# Swapping residues in a nanobody against a cupin protein

The target is a cupin domain-containing protein from Alphaproteobacteria.

Target sequence: MTDWLKSLSYFRDNLGADGKPFFMGMAHGSMTVELYKPVGRDLQMPHAQDELYIVIAGSGTFSKAGELRPFAPGDVIFVEAGLEHRFESFSEDFETWVIFWGPKGGEPA

Starting nanobody, numbered straight along the chain rather than by an antibody scheme: QVQLVESGGGLVQAGGSLRLSCAASGRTSRIGIMGWFRQAQGKEREFVATIDLSGGTTYYTNSVKGRFTISRDDATNTVYLQMNSLKPEDTAIYYCAAGGLGPGTDVEADDSYVYWGQGTQVTVSS

A model of the two together, with the target as the first chain:
Amino acid sequence: MTDWLKSLSYFRDNLGADGKPFFMGMAHGSMTVELYKPVGRDLQMPHAQDELYIVIAGSGTFSKAGELRPFAPGDVIFVEAGLEHRFESFSEDFETWVIFWGPKGGEPA
Amino acid sequence: QVQLVESGGGLVQAGGSLRLSCAASGRTSRIGIMGWFRQAQGKEREFVATIDLSGGTTYYTNSVKGRFTISRDDATNTVYLQMNSLKPEDTAIYYCAAGGLGPGTDVEADDSYVYWGQGTQVTVSS
């Protein structure tokens, strides 16, 4: 049973319950929606699906395939499946939506 | 970039114990999870246990809960699997694995793990 509207507070209330800095709170088919709030360092490694980050709060620098760019609240960051990426630096209040979708290895362009 | 070396496998009688070790070397600062999978002859590789290196949370497959304990030594980048009350069904090659921790990570799924050891044989005789 999928609730078509889930509040940011719903995701925040579930974040960290199992010790993870992320919580998946919505799914449909191949698509999932997660809240991500890393502490200290971003320890992620490449993922099999295409993904978007939609920055809720905070600022910092994001690396994708060796290229660094600054980010700010409201920014949308696209990462193709399999590419190395991470938030290299981020403010204490950093928090972002993460959306995965599509087949393993990504969608054709 | 990361090497994982298992040790501690061997032959043991049912009801006995073994302790597996997995030492990580190389560029280990980005490792978020480390754990163990096993593959019995003729079967698919299956999840056994994992520890989250940032928070210390442990995860176990149901068939080993209460018998196996995963732990870590922060100083040496080494993870241990204490296996007690061993059964013939535990006979398998045990693989150490390491991966990141971030959105989309499923600690029980082998595709969340990037680095793999060569495996160590555990044989439990009746």
């Amino acid at each position: 049973m999928t609730d078509w509207l889930k509040s940011l507070s719903y995701f925040r209330d579930n974040l960290g319950a199992d010790g993870k800095p992320f919580f998946m709170g919505m799914a449909h088919g191949s698509m999932t929606v997660e809240l991500y709030k890393p502490v200290g360092r971003d320890l992620q490694m490449p993922h099999a699906q295409d993904e978007l980050y939609i920055v809720i709060a905070g600022s910092g620098t994001f690396s994708k395939a060796g290229e660094l760019r600054p980010f700010a609240p409201g920014d949308v960051i696209f990462v193709e499946a399999g590419l190395e990426h991470r938030f290299e630096s981020f403010s204490e209040d950093f928090e972002t939506w993460v959306i995965f979708w599509g087949p393993k290895g990504g969608e054709p362009a | 970039q990361v090497q994982l070396v298992e040790s501690g496998g061997g032959l043991v009688q049912a009801g006995g114990s073994l302790r597996l070790s997995c030492a990580a070397s190389g560029r280990t600062s980005r490792i978020g999870i480390m754990g163990w999978f096993r593959q019995a002859q003729g079967k698919e590789r299956e999840f056994v246990a994992t520890i989250d290196l940032s928070g210390g949370t442990t995860y176990y497959t149901n068939s080993v809960k209460g018998r196996f304990t995963i732990s870590r030594d922060d100083a040496t980048n080494t993870v241990y699997l204490q296996m007690n009350s061993l059964k013939p069904e535990d006979t398998a090659i045990y693989y150490c694995a390491a991966g990141g921790l971030g959105p989309g990570t499923d600690v029980e799924a082998d595709d969340s793990y990037v680095y793999w050891g060569q495996g160590t044989q555990v044989t439990v005789s009746s």

All structures and outcomes here are a model's predictions, and none has been checked in the lab.

1. G99L, in the binder's CDR3 loop, scores far below the starting design, which is our first reference. Gly99 only grazes the target's Met45, and with leucine there the nanobody can no longer be placed on the target with confidence. The loop may need the backbone freedom of glycine, which stays.

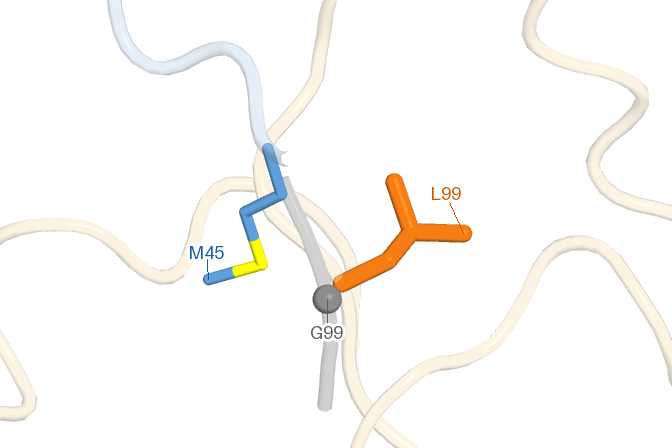
G99L beside the target's Met45, with the old residue in gray, the new one in orange and the target in blue. In every panel, a dashed line is a polar contact in that particular model; the discussion ignores those that don't recur across predictions.

2. G102F, further along CDR3, is a much poorer predicted binder and is dropped. Gly102 lies lightly against the target's Phe22, Tyr36 and Gln44, while the variant has no reliable binding arrangement. Light contact need not mean spare room, and a phenyl ring probably cannot fit here.

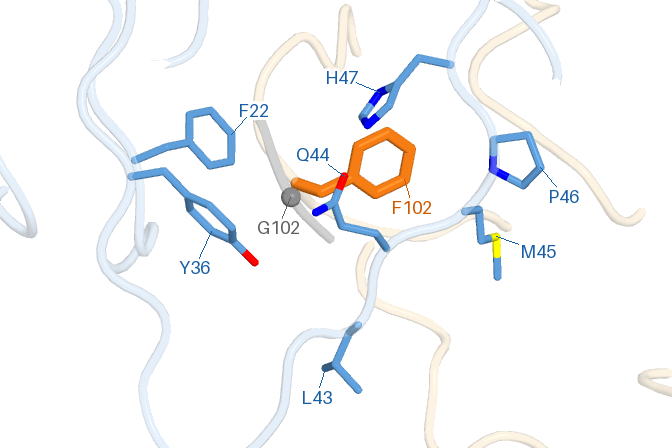
G102F among target residues including Phe22, Tyr36, Gln44 and His47.

3. Y59F, in CDR2, leaves computed binding about level. Either ring rests against the target's Lys20, suggesting that the tyrosine hydroxyl adds little at this stage. Elsewhere, the binder's Val107 gains contact with Lys20, and its Arg30 loses a hydrogen bond to the backbone of target Asp42. The reference keeps tyrosine.

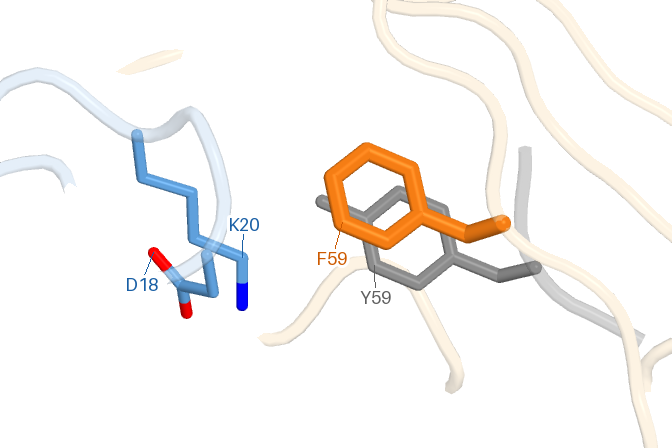
Y59F with the target's Asp18 and Lys20.

4. Y59R is predicted to be harmless, but brings no gain and is not kept. The ring's packing against target Lys20 gives way to a positive charge close to that positive lysine. This looks unfavorable, so the contacts do not explain the tie.

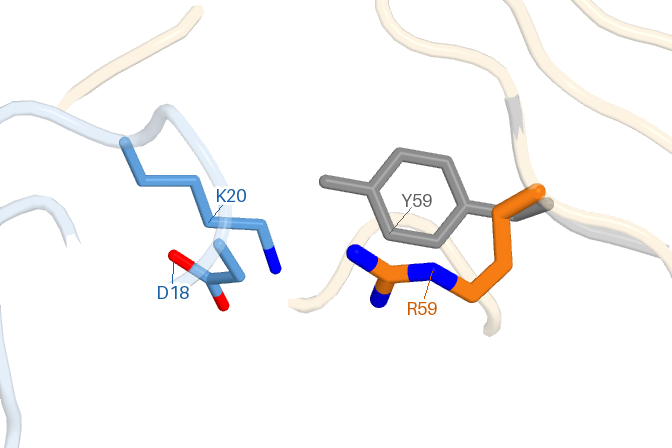
Y59R next to Asp18 and Lys20 of the target.

5. With G99W, in CDR3, computed binding goes down, so glycine stays. Where glycine skimmed target Met45, tryptophan presses against Met45 and Pro46 and hydrogen-bonds to the Pro46 backbone. The binder's Val114 loses its own hold on Met45, however, which may offset those gains. Tryptophan does less damage than the smaller leucine did, so bulk alone cannot explain this position.

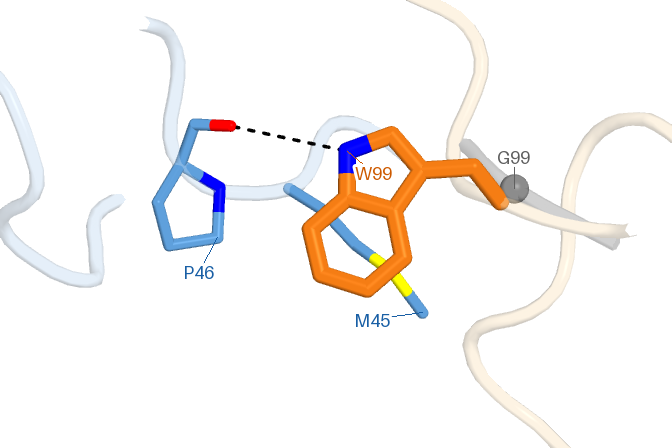
G99W alongside the target's Met45 and Pro46.

6. V107I, in CDR3, outperforms the starting design in silico and becomes the reference. Valine had no lasting contact with the target, whereas isoleucine, one carbon larger, reaches target Lys20. The hydrocarbon stem of a lysine is a plausible partner for such a greasy side chain. The binder's Arg30 meanwhile loses its hydrogen bond to the target's Asp42 backbone. Similar shifts accompanied Y59F without a benefit, so they may be only part of the explanation.

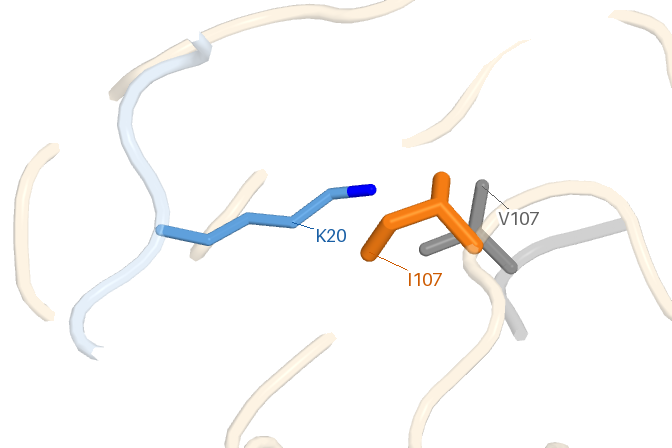
V107I with Lys20 of the target.

7. S29G, in CDR1, scores level with the reference and is not carried forward. Both serine and glycine hydrogen-bond to the target's Arg41 through their own backbone, which likely explains why the side chain is dispensable.

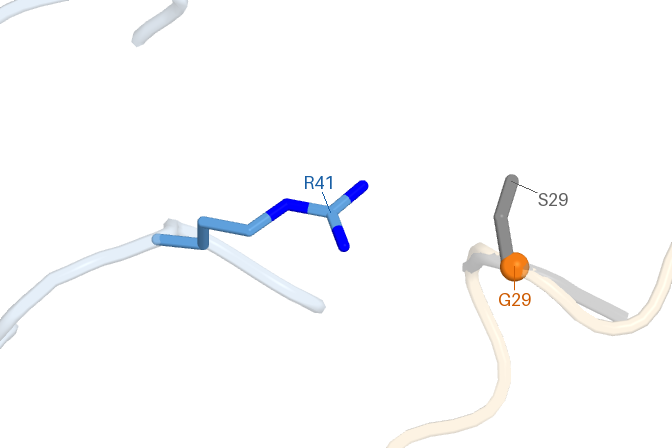
S29G beside the target's Arg41.

8. L53W, in CDR2, makes no real difference to computed binding. Leucine has no consistent partner on the target, and even the much larger tryptophan only brushes target Leu43. The position appears to lie at the fringe of the interface, and leucine remains.

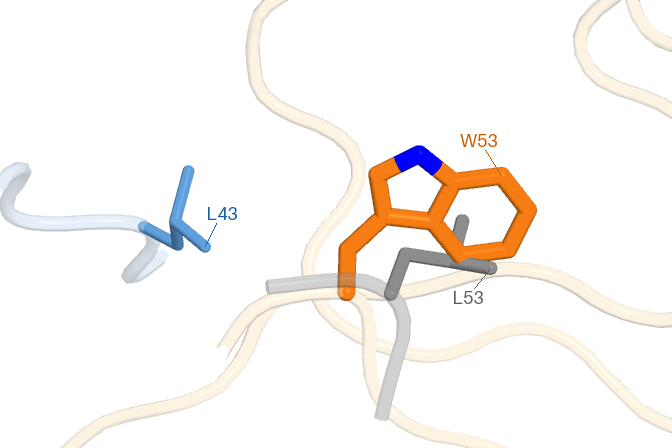
L53W near Leu43 of the target.

9. L101G, in CDR3, is predicted to be very harmful and is discarded. Leu101 nestles against the target's Pro21 and Phe22 and forms a backbone-to-backbone hydrogen bond with its Leu43. Glycine retains just a faint touch on Phe22. The binder's Pro103 picks up contact with Phe22, but its Ile107 lets go of target Lys20. The leucine side chain seems both to cover a hydrophobic patch and to steady the loop.

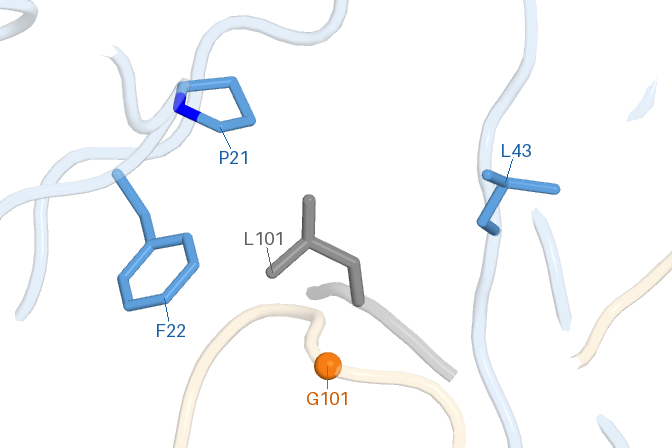
L101G with the target's Pro21, Phe22 and Leu43.

10. T105G, also in CDR3, underperforms the reference in silico. Threonine sits against target Phe22, which glycine hardly reaches. The losses spread: binder Leu101 parts from target Pro21, and binder Tyr115 from target Met45. Threonine's branched side chain may help hold the loop in shape, and it is retained.

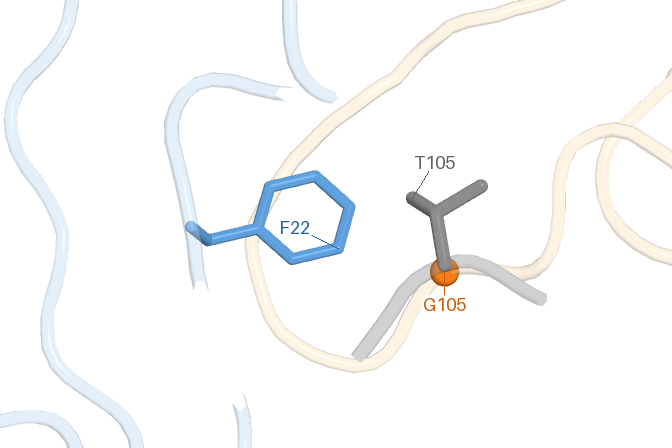
T105G next to the target's Phe22.

11. L101F, in CDR3, is a better predicted binder and joins V107I in the reference. Phenylalanine preserves leucine's contacts with target Pro21 and Phe22, along with the backbone hydrogen bond to Leu43, and also extends to Lys20. A broad, flat ring probably covers this stretch of the target more fully without pulling the binder's backbone out of place.

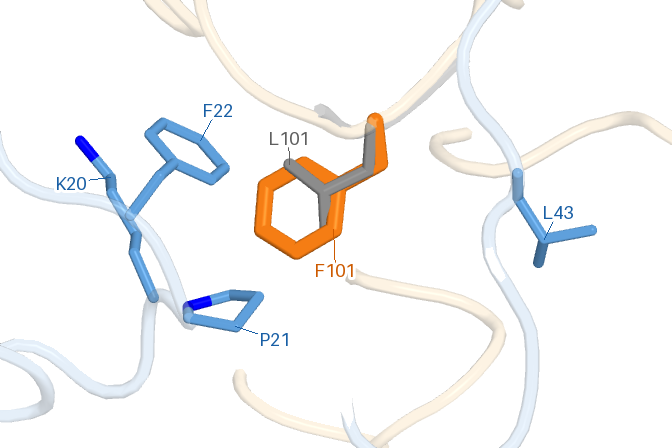
L101F with Lys20, Pro21, Phe22 and Leu43 of the target.

12. D52N, in CDR2, is predicted to be neutral and is not adopted. Aspartate scarcely meets the target's Gly19, while asparagine, whose amide can donate a hydrogen bond, makes one to that residue's backbone. The binder's Tyr59 also shifts its packing from target Lys20 to Asp18. The changes may cancel, or the new bond may be worth little more than one to water.

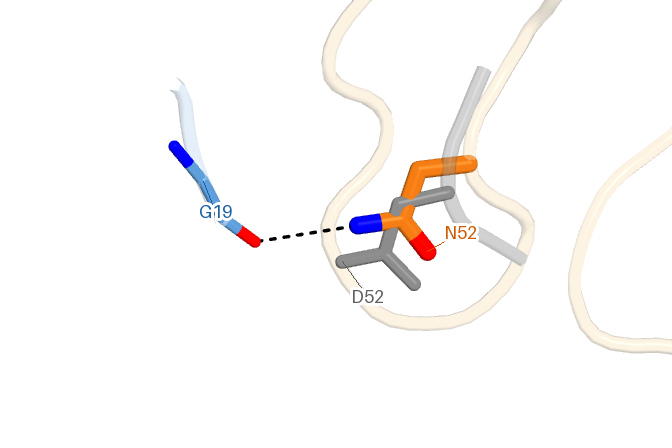
D52N beside the target's Gly19.

13. G100F, in CDR3, sends computed binding sharply down, so the reference stands. Gly100 runs lightly along the target's Leu43, Gln44 and Met45, and with phenylalanine no convincing complex emerges. The loop likely passes too close to this surface to carry a ring, or needs a bend that glycine makes easily.

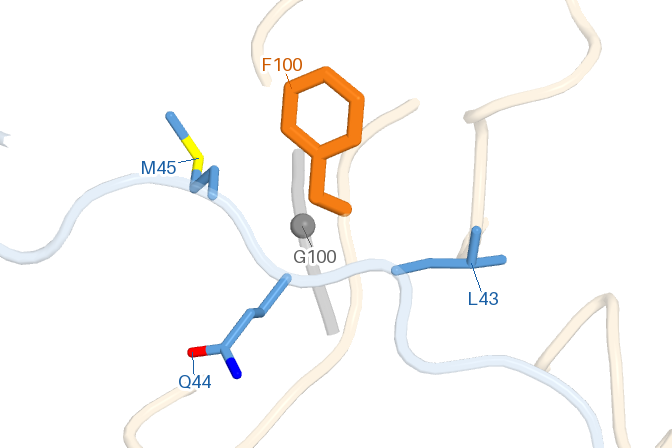
G100F alongside the target's Leu43, Gln44 and Met45.

14. S54I, in CDR2, is predicted to be helpful and is added to the reference. Serine made only glancing contact with target Leu43, whereas isoleucine settles against it, a natural pairing of hydrophobic side chains. The binder's Arg30 also gains a salt bridge to target Glu84 and no longer sits near the like charge of target Arg41. Both the packing and the improved charge pairing could contribute.

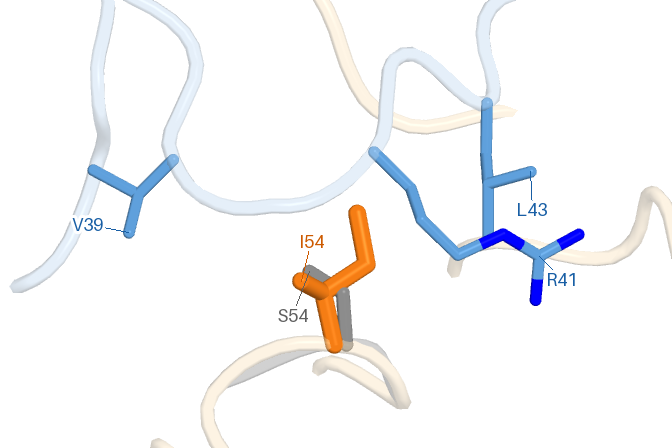
S54I with Val39, Arg41 and Leu43 of the target.

15. R30F, in CDR1, performs about as well as the reference in silico. Arg30 has mixed relations with the target: it forms a salt bridge with Glu84 but leans on Arg86, which is also positive. Phenylalanine keeps the Arg86 contact and gives up both the attraction and the repulsion, plausibly an even trade. Arginine stays.

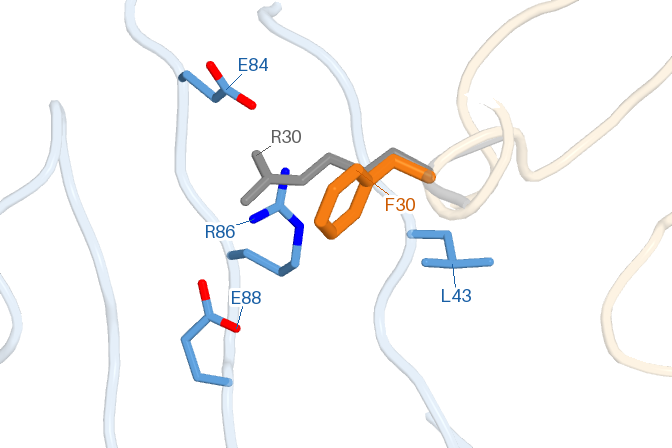
R30F among the target's Leu43, Glu84, Arg86 and Glu88.

16. F101V, in CDR3, scores far below the reference and is set aside. Valine keeps the backbone hydrogen bond with target Leu43 and adds another with Gln44, but the ring's packing against Lys20, Pro21 and Phe22 is gone. The binder's Tyr59 also comes away from Lys20. Together, the residues tried at position 101 suggest that hydrophobic reach is what matters, and that backbone bonds cannot replace it.

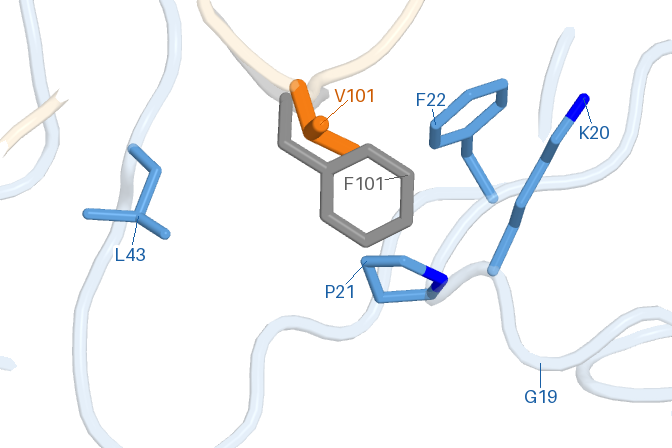
F101V with target residues including Lys20, Pro21, Phe22 and Leu43.

17. I54W, in CDR2, gives a far poorer predicted binder, so isoleucine is kept. Isoleucine rested on target Leu43 alone, while tryptophan also spreads over Pro21, Pro38, Val39 and Arg41. Binder Pro103 gains contact with target Phe22, and binder Tyr59 loses a hydrogen bond to the target's Asp18 backbone. The wider footprint does not explain the drop, though the bulky ring may nudge the nanobody out of its preferred seat.

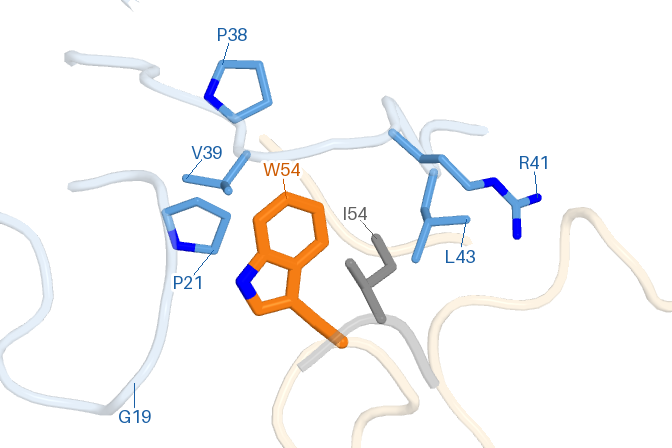
I54W amid target residues including Pro21, Pro38, Val39, Arg41 and Leu43.

18. With R30Y, in CDR1, computed binding holds steady and the reference is unchanged. Like phenylalanine, tyrosine lies against target Arg86, shedding both arginine's repulsion from that residue and its salt bridge to Glu84. The added hydroxyl brings no evident advantage.

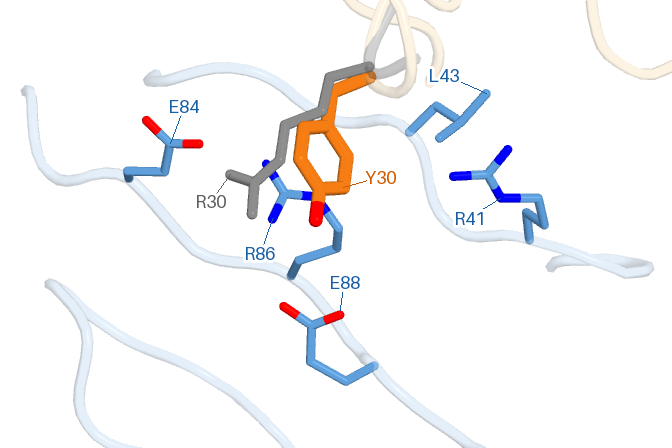
R30Y with the target's Arg41, Leu43, Glu84, Arg86 and Glu88.

19. G102P, in CDR3, is predicted to be severely harmful and is not kept. Glycine's light contacts with target Phe22, Tyr36 and Gln44 give way to a complex too uncertain to interpret. Proline adds bulk and restricts the backbone. Since phenylalanine also fared badly, the position probably needs glycine's small size, its flexibility, or both.

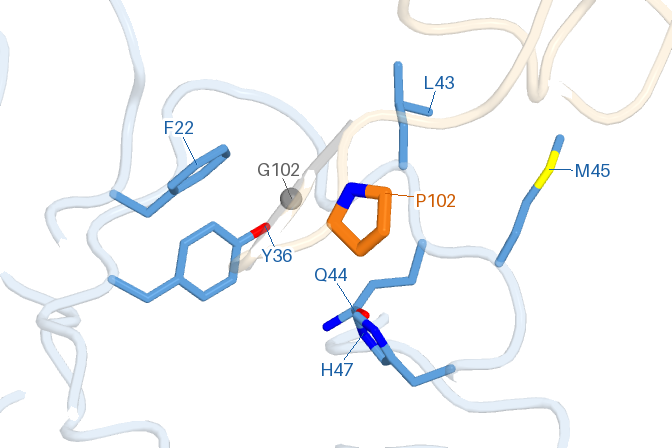
G102P among target residues including Phe22, Tyr36, Gln44 and His47.

The best design overall carries S54I, L101F and V107I. It is a far better predicted binder than the starting nanobody, and its interface is modelled with confidence.

Final sequence: QVQLVESGGGLVQAGGSLRLSCAASGRTSRIGIMGWFRQAQGKEREFVATIDLIGGTTYYTNSVKGRFTISRDDATNTVYLQMNSLKPEDTAIYYCAAGGFGPGTDIEADDSYVYWGQGTQVTVSS

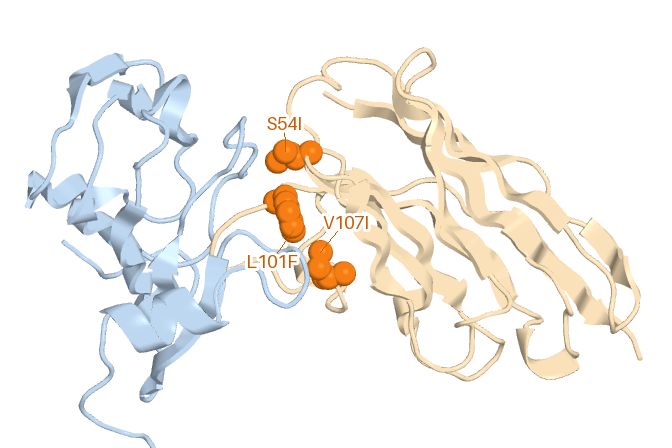
The whole final complex, with the target in pale blue, the binder in pale orange and the side chains changed by S54I, L101F and V107I as orange spheres.

So what does this target want from a binder? The predictions favor an interface built around CDR3, with a large hydrophobic residue at binder position 101. Phenylalanine is the best of those tried, covering the target's Lys20, Pro21 and Phe22 while its backbone bonds to Leu43. Threonine is preferred over glycine at 105, against target Phe22. Isoleucine is preferred over valine at 107, although its contact with target Lys20 does not persist in the final model.

Other CDR3 residues complete the modelled interface. Binder Pro103 sits against target Tyr36, Val98 and Phe100, the backbone of binder Gly104 bonds to target Glu34, and binder Val114 and Tyr115 rest on target Met45. None of these was swapped, so their importance is inferred from structure alone.

Outside CDR3, the predictions favor a medium-sized hydrophobic side chain at binder position 54, where isoleucine meets target Leu43. Binder positions 29, 30, 52, 53 and 59 tolerate the swaps tried but gain nothing from them.

The changes to avoid, by these predictions, are replacing the binder's glycines at 99, 100 and 102, shrinking residue 101 to valine or glycine, removing the side chain at 105, and putting tryptophan at 54. Computed binding rises with modest additions of hydrophobic surface that leave the glycine-rich stretch of CDR3 with its glycines in place.